The binder covers a surface of an AAA-type ATPase core domain-containing protein from Lachnospiraceae, made up of an exposed strand edge, the helix beside it and nearby loops. All structures and outcomes described here are model predictions, untested by experiment.

Target sequence: MKRPIVRLSSLQLTNIKNVKRGTIYMPNTVNKILSADKAEILGIYGQNGSGKTAIVDALYFLQKVMIGDDLDQSLEDYMNMDSDTAEIFADFNLFMNGIVFEIGYRLSLSREEKVVVISRETLSGAKNENGIRTNKTVFMDYQRDQTNTIFKPQKRLDEILEENKDIKTDLIVARKMAEKSNCSYIFGGVVGIYSAENTKMDFNNFQLLFLLCLNLL

Starting binder, a 68-residue minibinder: SFTFKNLEELEEFFNSDEARESGFTQVIIFPDPDDGTATVIILYDGEYSGFDIEIYRFDLSEGTLELN

The two are predicted to dock like this:
Amino acid sequence: MKRPIVRLSSLQLTNIKNVKRGTIYMPNTVNKILSADKAEILGIYGQNGSGKTAIVDALYFLQKVMIGDDLDQSLEDYMNMDSDTAEIFADFNLFMNGIVFEIGYRLSLSREEKVVVISRETLSGAKNENGIRTNKTVFMDYQRDQTNTIFKPQKRLDEILEENKDIKTDLIVARKMAEKSNCSYIFGGVVGIYSAENTKMDFNNFQLLFLLCLNLL
Amino acid sequence: SFTFKNLEELEEFFNSDEARESGFTQVIIFPDPDDGTATVIILYDGEYSGFDIEIYRFDLSEGTLELN
């Protein structure tokens, strides 16, 4: 049995390199096709220069973020020089058992005391089954200037905390480590904790984290 | 490396069963006809992230796809 398939549906950039605002949509998204049966090929024609480079670099950066690697000082390289904030918003479709799950990942950067940090991350999702789509729900909302991170559904988190009382401390430590190491809290910290608490499926860590957030495991 | 004579052959490859079995199922192409090249980004399932990319340079004059 094949694992779930994840495909990019759209990418939105705000203040990334030389791009103030820019959006690309993959062809199936434009054509409203909720299928992974065929390849998608998007040709981007236009003025040569920074717009094309910004999209390439943003996709590469997003991959590094989603692996959970230490980003070091590279965050400055992605932010527009004239801006104090930047943002990447990527939509994905996850295909499993004839159902499409629409996933949104938002990453916000801010300039704080001449250092660029990850200021916010959100993970959101909706279910689309038989043409019926649920409202998009935010499952995780990390904000660097907020003491508590929002995790949903709360019942699932409560179940995990009851089975392992150290998880609450681990989440706090993972947040501090992500902030110190300049990496994604969601993908560099939280994913490892959720993966350790669920070994039932042959999914990668991204698929496992998202399906757990949707309460589908 | 992969060899193609033109953009039409490149599209035919990425729509083939061979490309799907290799994981080449989402592709973004940035042509640069002035340089005789194209940048090709391939998006596929990642072993750990669920999302990986590979970036290739395609030489339109020789029909080669080279890893950047």

The binder's second strand pairs backbone to backbone with target E40, L42 and I44. Its first helix rests on target I41, while its later strands and a loop cover the target helix bearing V56, L59, Y60 and Q63. Each round mutates the parent sequence, meaning the best design so far. Mutations always refer to the binder.

## Round 1: R20->L

The R20->L variant is predicted to bind the target better than the parent sequence. In the binder's second helix, R20 hydrogen-bonds to the backbone of target A36 and D37 but sits near the like charge of target R7. Leucine gives up those bonds and packs against target D37 and K38. Relief of repulsion probably outweighs the lost bonds, and L20 is carried forward.

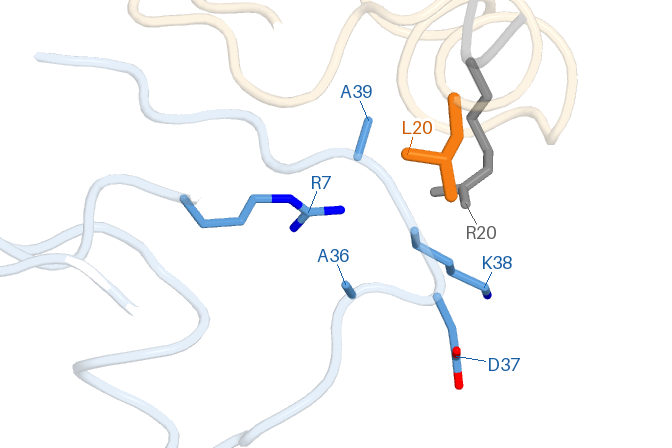
R20->L near target R7, D37 and K38, with the old side chain gray, the new one orange and target residues blue. Only one of the repeated predictions is pictured each time, with dashes for its possible hydrogen bonds; the text follows the consensus of the predictions, so the two can differ.

## Round 2: F14->K/I29->F

When F14->K/I29->F is introduced, predicted binding declines sharply. Binder K14, in the first helix, still touches target I41, while F29 keeps the strand pairing and adds contact with target G43. A charge against hydrophobic I41 could be costly, as could a bulky ring on the paired strand, but their effects cannot be separated.

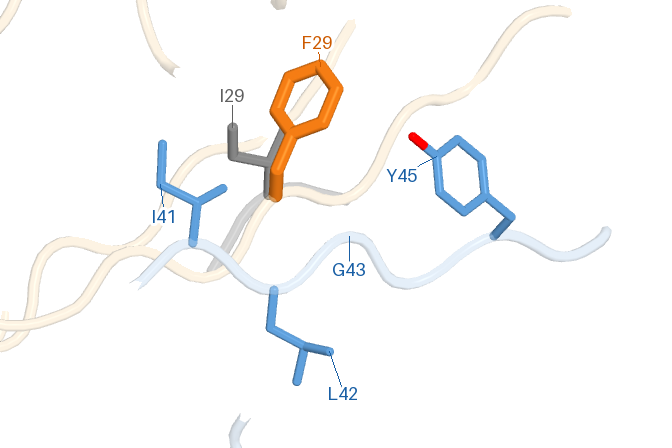
I29->F beside target I41, L42, G43 and Y45.

## Round 3: P31->K

For the P31->K variant, computed affinity holds roughly steady. Both residues pack against target Y45 from the second strand. Lysine, which has the amide hydrogen proline lacks, also forms backbone hydrogen bonds with target I44 and G46. The longer pairing brings no clear benefit, and P31 stays.

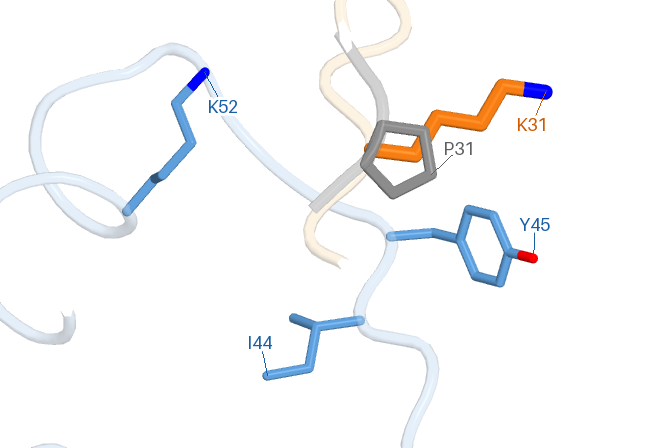
P31->K near target I44, Y45 and K52.

## Round 4: F14->Y/T25->E/Q26->S/Y48->N

After F14->Y/T25->E/Q26->S/Y48->N, the binder shows a large predicted loss in affinity. Binder Q26 packs against target R7, L8 and M26 and hydrogen-bonds to E40 and the L8 backbone, whereas the shorter serine hardly reaches this site. Binder N48 loses a backbone bond to target N205. A new salt bridge from binder E25 to target R7, and contact from Y14 to target A39, apparently cannot compensate.

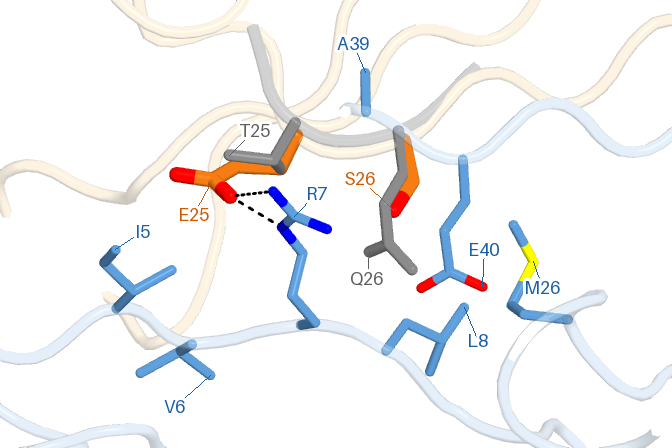
T25->E and Q26->S near target R7, L8, M26 and E40.

## Round 5: I28->W/I53->S

The I28->W/I53->S variant is modelled as a weaker binder than the parent sequence. From the second strand, W28 reaches further among the target's hydrophobic residues, adding L8, L11, I24, I55 and L59 but leaving I44. On the fourth strand, S53 trades packing against target L59 and Y60 for hydrogen bonds to Q63. Either crowding by the indole or lost nonpolar cover could be responsible.

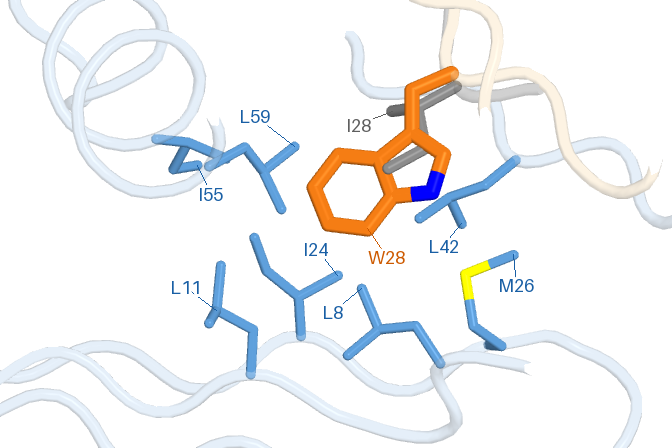
I28->W among target L8, L11, I24, M26, L42, I55 and L59.

## Round 6: F14->L/Q26->D/D52->F/I53->F

With F14->L/Q26->D/D52->F/I53->F in place, predicted binding declines. Binder D26 forms a salt bridge with target R7, but loses L8 and brings a negative charge close to E40. Binder F52 cannot make the aspartate's hydrogen bond to target Q63, while L14 and F53 preserve their predecessors' packing partners. The disrupted polar contacts are plausible causes, though none is isolated.

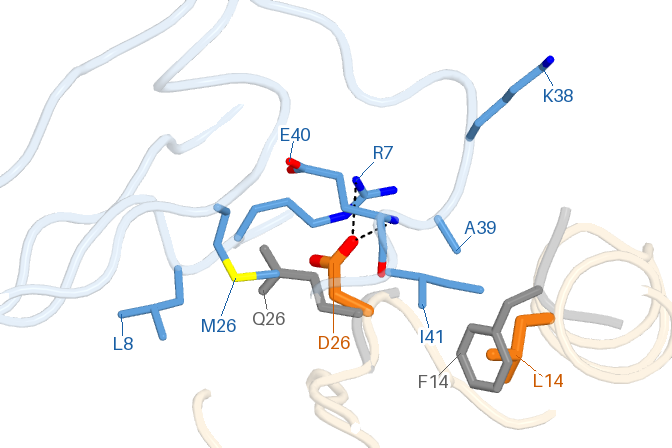
Q26->D and F14->L near target R7, L8, E40 and I41.

## Round 7: V27->P

For V27->P, the expected affinity is about unchanged. Proline cannot donate a backbone hydrogen bond, and the pairing of this position with target E40 disappears. The bond to target L42 and packing on I41 survive, perhaps explaining the tolerance. The parent sequence keeps V27.

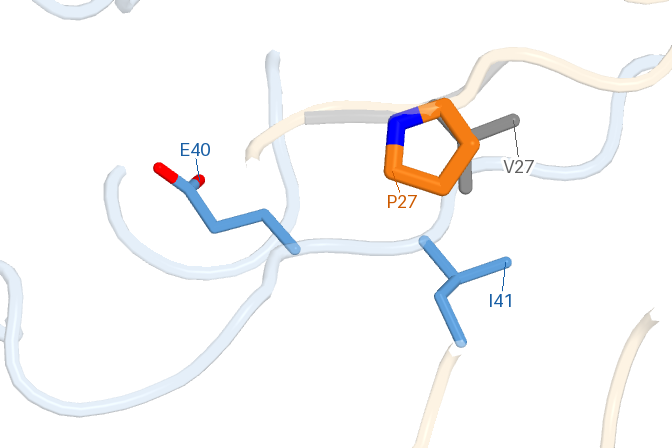
V27->P beside target E40 and I41.

## Round 8: N15->Q

After N15->Q, predicted affinity remains on a par with the parent sequence. In the first helix, N15 only grazes target I41, whereas the longer glutamine packs against it. A polar amide probably gains little from this hydrophobic partner, and the mutation is not kept.

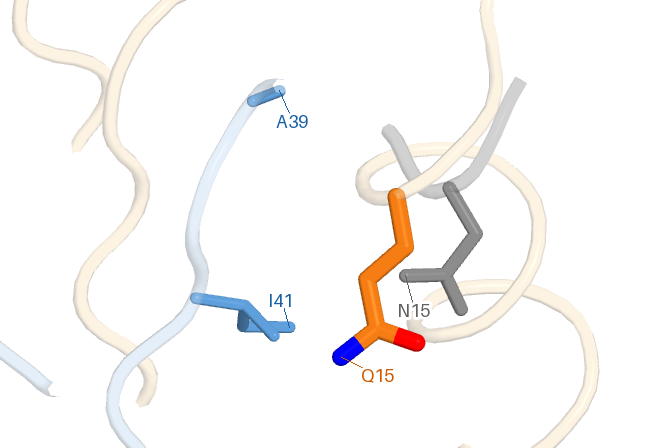
N15->Q near target A39 and I41.

## Round 9: F51->N

The F51->N variant is predicted to bind less well than the parent sequence. The ring of binder F51 reaches from a loop to target L59, L62, M66 and F92, while asparagine merely brushes Q63. Neighbouring loop residues also lose their bonds to target N204 and N205. This single mutation suggests that the ring both fills a hydrophobic site and anchors the loop.

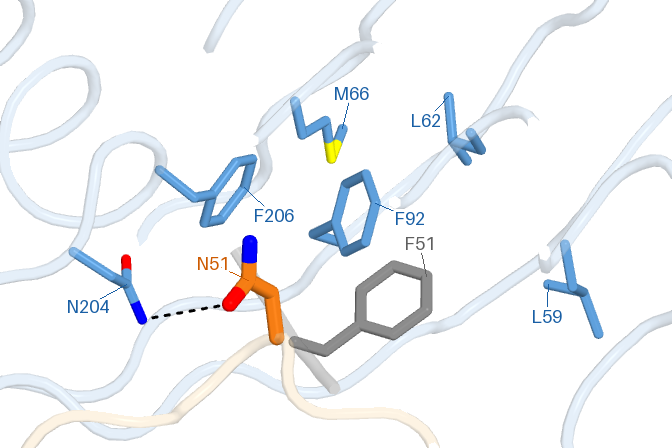
F51->N near target L59, L62, M66 and F92.

## Round 10: E47->M/F51->T

When E47->M/F51->T enters the parent sequence, modelled binding weakens. Binder position 47 makes little target contact with either side chain. Threonine at 51 abandons the hydrophobic site just as asparagine does, and the same loop bonds vanish. Given round 9, the missing ring is the likelier cause.

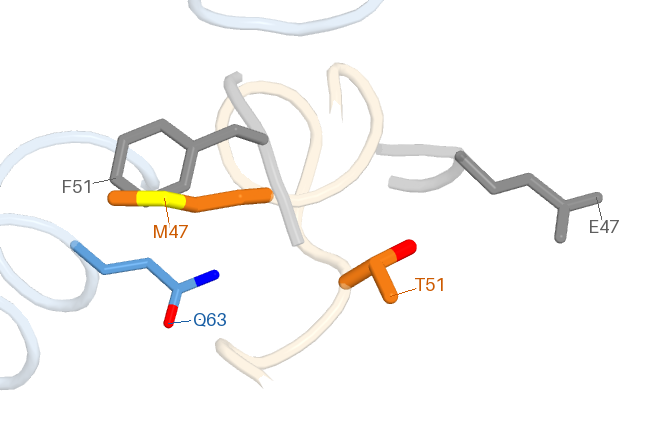
F51->T and E47->M with target Q63, the old binder laid onto the new pose.

## Round 11: F14->Y/Q26->N

For the F14->Y/Q26->N variant, predicted affinity falls. Binder Y14 contacts target A39 instead of I41. Binder N26 retains target L8 and M26 but, being shorter than glutamine, misses R7 and E40. Nearby, binder I28 loses its packing on target M26 and L42. Either mutation might loosen the fit around the paired strand.

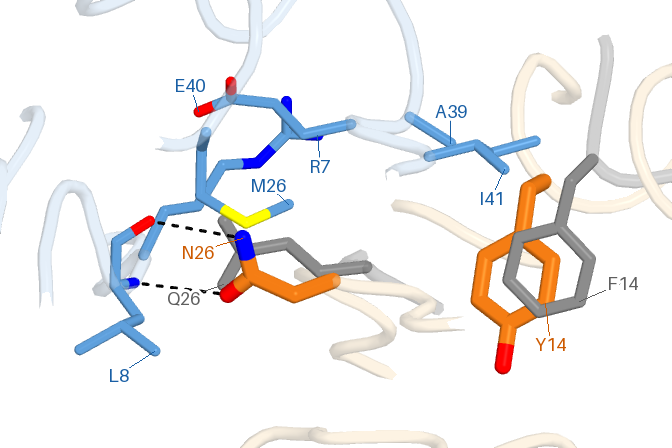
Q26->N and F14->Y near target R7, L8, M26, E40 and I41.

## Round 12: L20->F/I28->L/I41->V/G50->P

After L20->F/I28->L/I41->V/G50->P, the binder shows a large computed gain in affinity. Binder F20 extends its packing to target A39, and L28 exchanges target L42 for L59. On the third strand, V41 keeps target V56 but releases L59. Where glycine made only glancing contact, P50 packs against target M66 and F206 and may stiffen the loop. Better nonpolar fit is a reasonable explanation, although no single mutation can be credited. All four are carried forward.

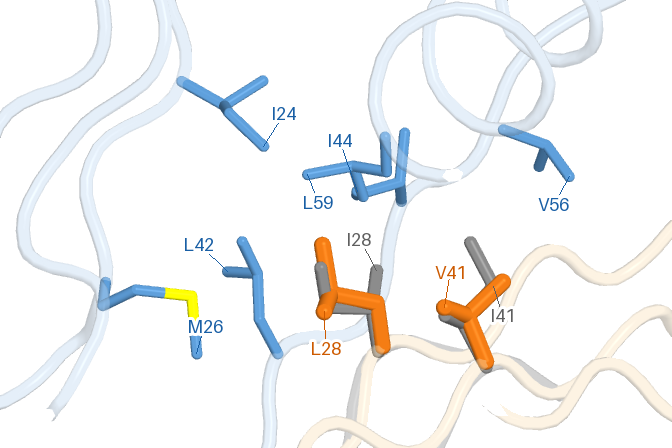
I28->L and I41->V near target M26, L42, I44, V56 and L59.

## Round 13: Q26->N/L28->I/I29->V/I53->F

The Q26->N/L28->I/I29->V/I53->F variant is expected to be a far weaker binder than the new parent sequence. Binder N26 again loses target R7 and E40, and I28 retains I44 but not M26 or L59. Binder V29 and F53 keep the earlier partners at their positions. Thinner side-chain packing along the second strand may explain the drop.

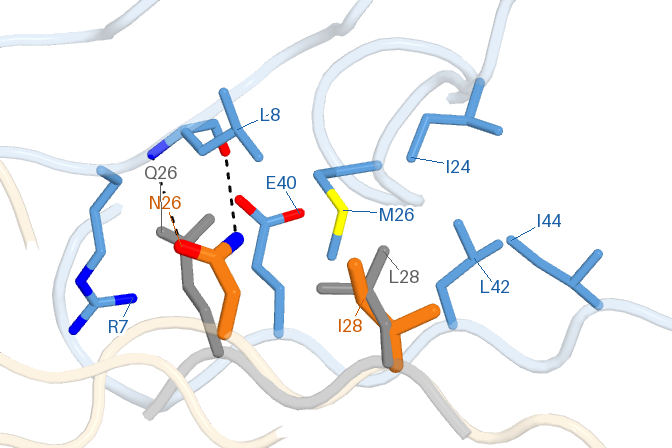
Q26->N and L28->I near target R7, L8, M26, E40 and I44.

## Round 14: E11->F/N15->A

On introducing E11->F/N15->A, predicted binding improves. In the first helix, F11 replaces the glutamate's hydrogen bond to target Y45 with packing on I41 and G43. Binder A15, like asparagine, scarcely touches the target, and binder I29 gains contact with target I41. Nonpolar cover seems to suit this face of the target strand, although neither mutation is tried alone. Both join the parent sequence.

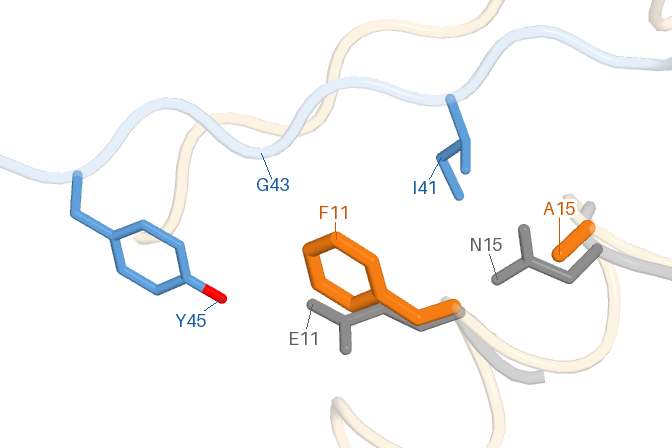
E11->F and N15->A near target I41, G43 and Y45.

## Round 15: I55->L

For the I55->L variant, modelled affinity declines. On the fourth strand, binder I55 packs against target V56 and Y60. Leucine keeps Y60, even adding a hydrogen bond to it through its own backbone, but loses V56. The branch point of the side chain appears to matter here, since the two isomers are similarly hydrophobic.

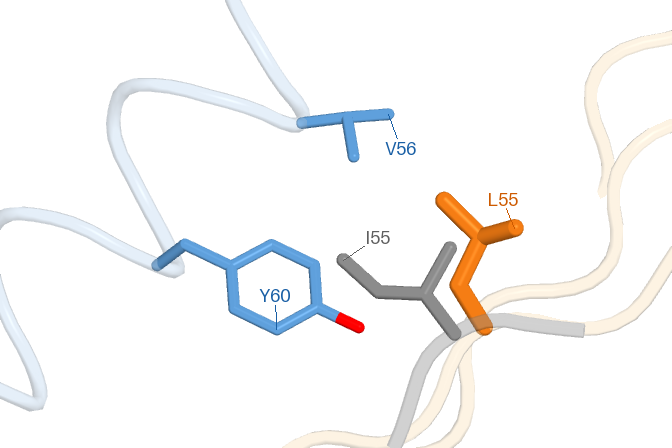
I55->L beside target V56 and Y60.

## Round 16: L28->T/I29->G/D32->Y/I53->Q

After L28->T/I29->G/D32->Y/I53->Q, predicted affinity falls far below that of the parent sequence. Binder T28 swaps target M26 for L42, G29 keeps its backbone bonds but no longer packs on target I41, and Q53 only skims the target helix. Binder Y32 gains contacts with target K52 and T53. These seem insufficient to offset the loss of hydrophobic side chains, and glycine may also destabilise the strand.

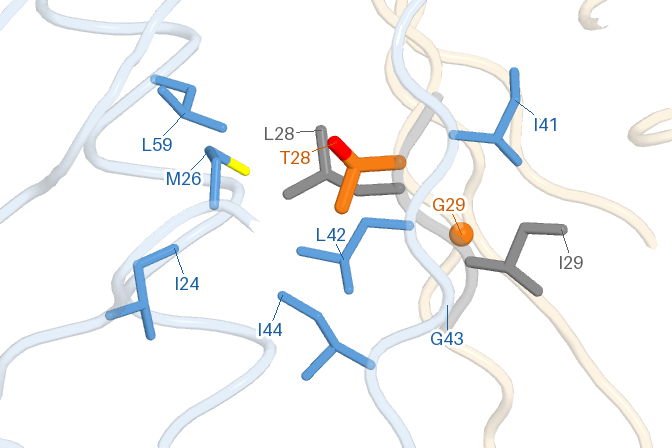
L28->T and I29->G near target M26, I41, L42 and I44.

## Round 17: L28->I/I53->Y

The L28->I/I53->Y variant is computed to bind more weakly than the parent sequence. Binder I28 has the same partners as leucine, so its contacts explain little. Binder Y53 keeps target Y60 and Q63 but loses L59, and binder I55 loses V56 and Y60. The larger ring may disturb the fourth strand's fit against the helix.

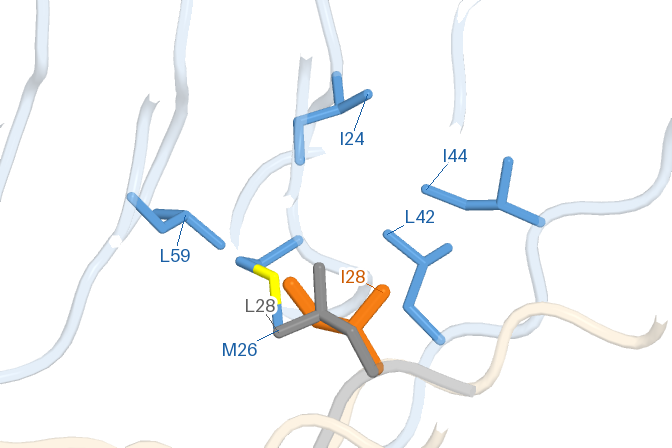
L28->I near target M26, L42, I44 and L59.

## Round 18: T25->M/D45->L/Y48->L/I53->M

When T25->M/D45->L/Y48->L/I53->M is introduced, predicted binding drops steeply. Target R7 loses both its packing with binder T25 and its salt bridge with binder D45, while binder M53 loses target Q63. Binder L45 now touches target R3 and V6, and L48 touches target I67. These additions apparently do not make up for the losses, whose separate costs are unknown.

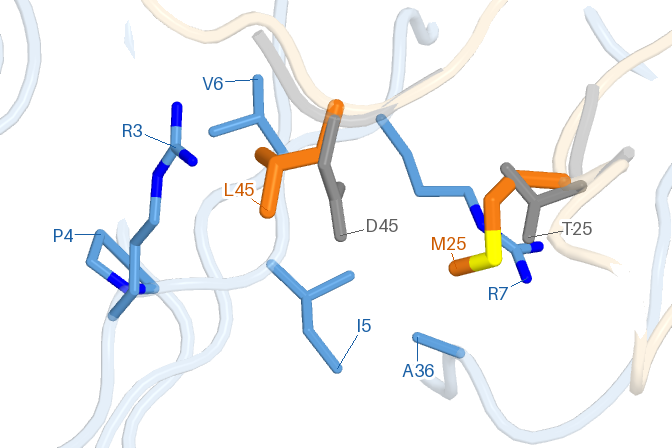
T25->M and D45->L near target R3, V6 and R7.

## What the predictions favor

The best design overall comes from round 14 and differs from the start by E11->F/N15->A/R20->F/I28->L/I41->V/G50->P. It is predicted to bind far better than the starting binder, with a confidently modelled interface.

Final sequence: SFTFKNLEELFEFFASDEAFESGFTQVLIFPDPDDGTATVVILYDGEYSPFDIEIYRFDLSEGTLELN

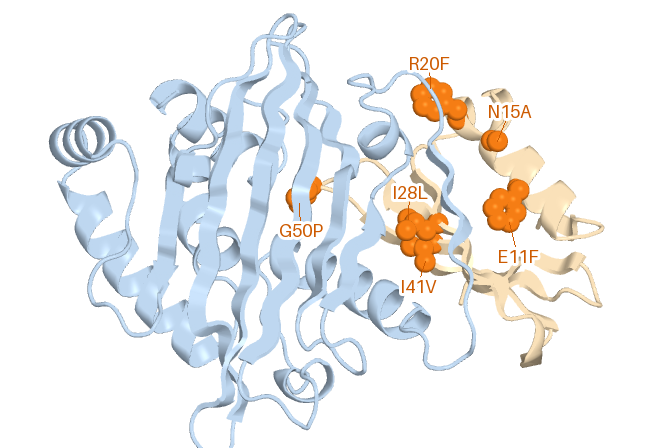
The final complex, with the target pale blue, the binder pale orange and side chains that differ from the start as orange spheres.

The predictions favor a binder strand paired with target E40, L42 and I44, with well-fitted hydrophobic side chains on both sides. Single mutations give the clearest evidence: a large nonpolar group such as binder F51 to fill the site at target L62 and F92, isoleucine rather than leucine at binder 55 against target V56 and Y60, and an uncharged, nonpolar residue at binder 20 near target R7.

Combined mutations support, less directly, binder F11 over target I41 and G43, L28 against target M26 and I44, and P50 against target M66 and F206. Every variant replacing binder F14, Q26, I29 or I53 ranks lower, although none is changed alone. Glutamine at 26 has the reach to link target R7, L8 and E40, while isoleucine at 53 covers target L59 and Y60.

The models argue against small polar residues at the hydrophobic sites, shorter side chains at binder 26, and like charges beside target R7 or E40. Extra hydrogen bonds or salt bridges do not by themselves ensure better predicted binding, particularly when they come at the expense of packing.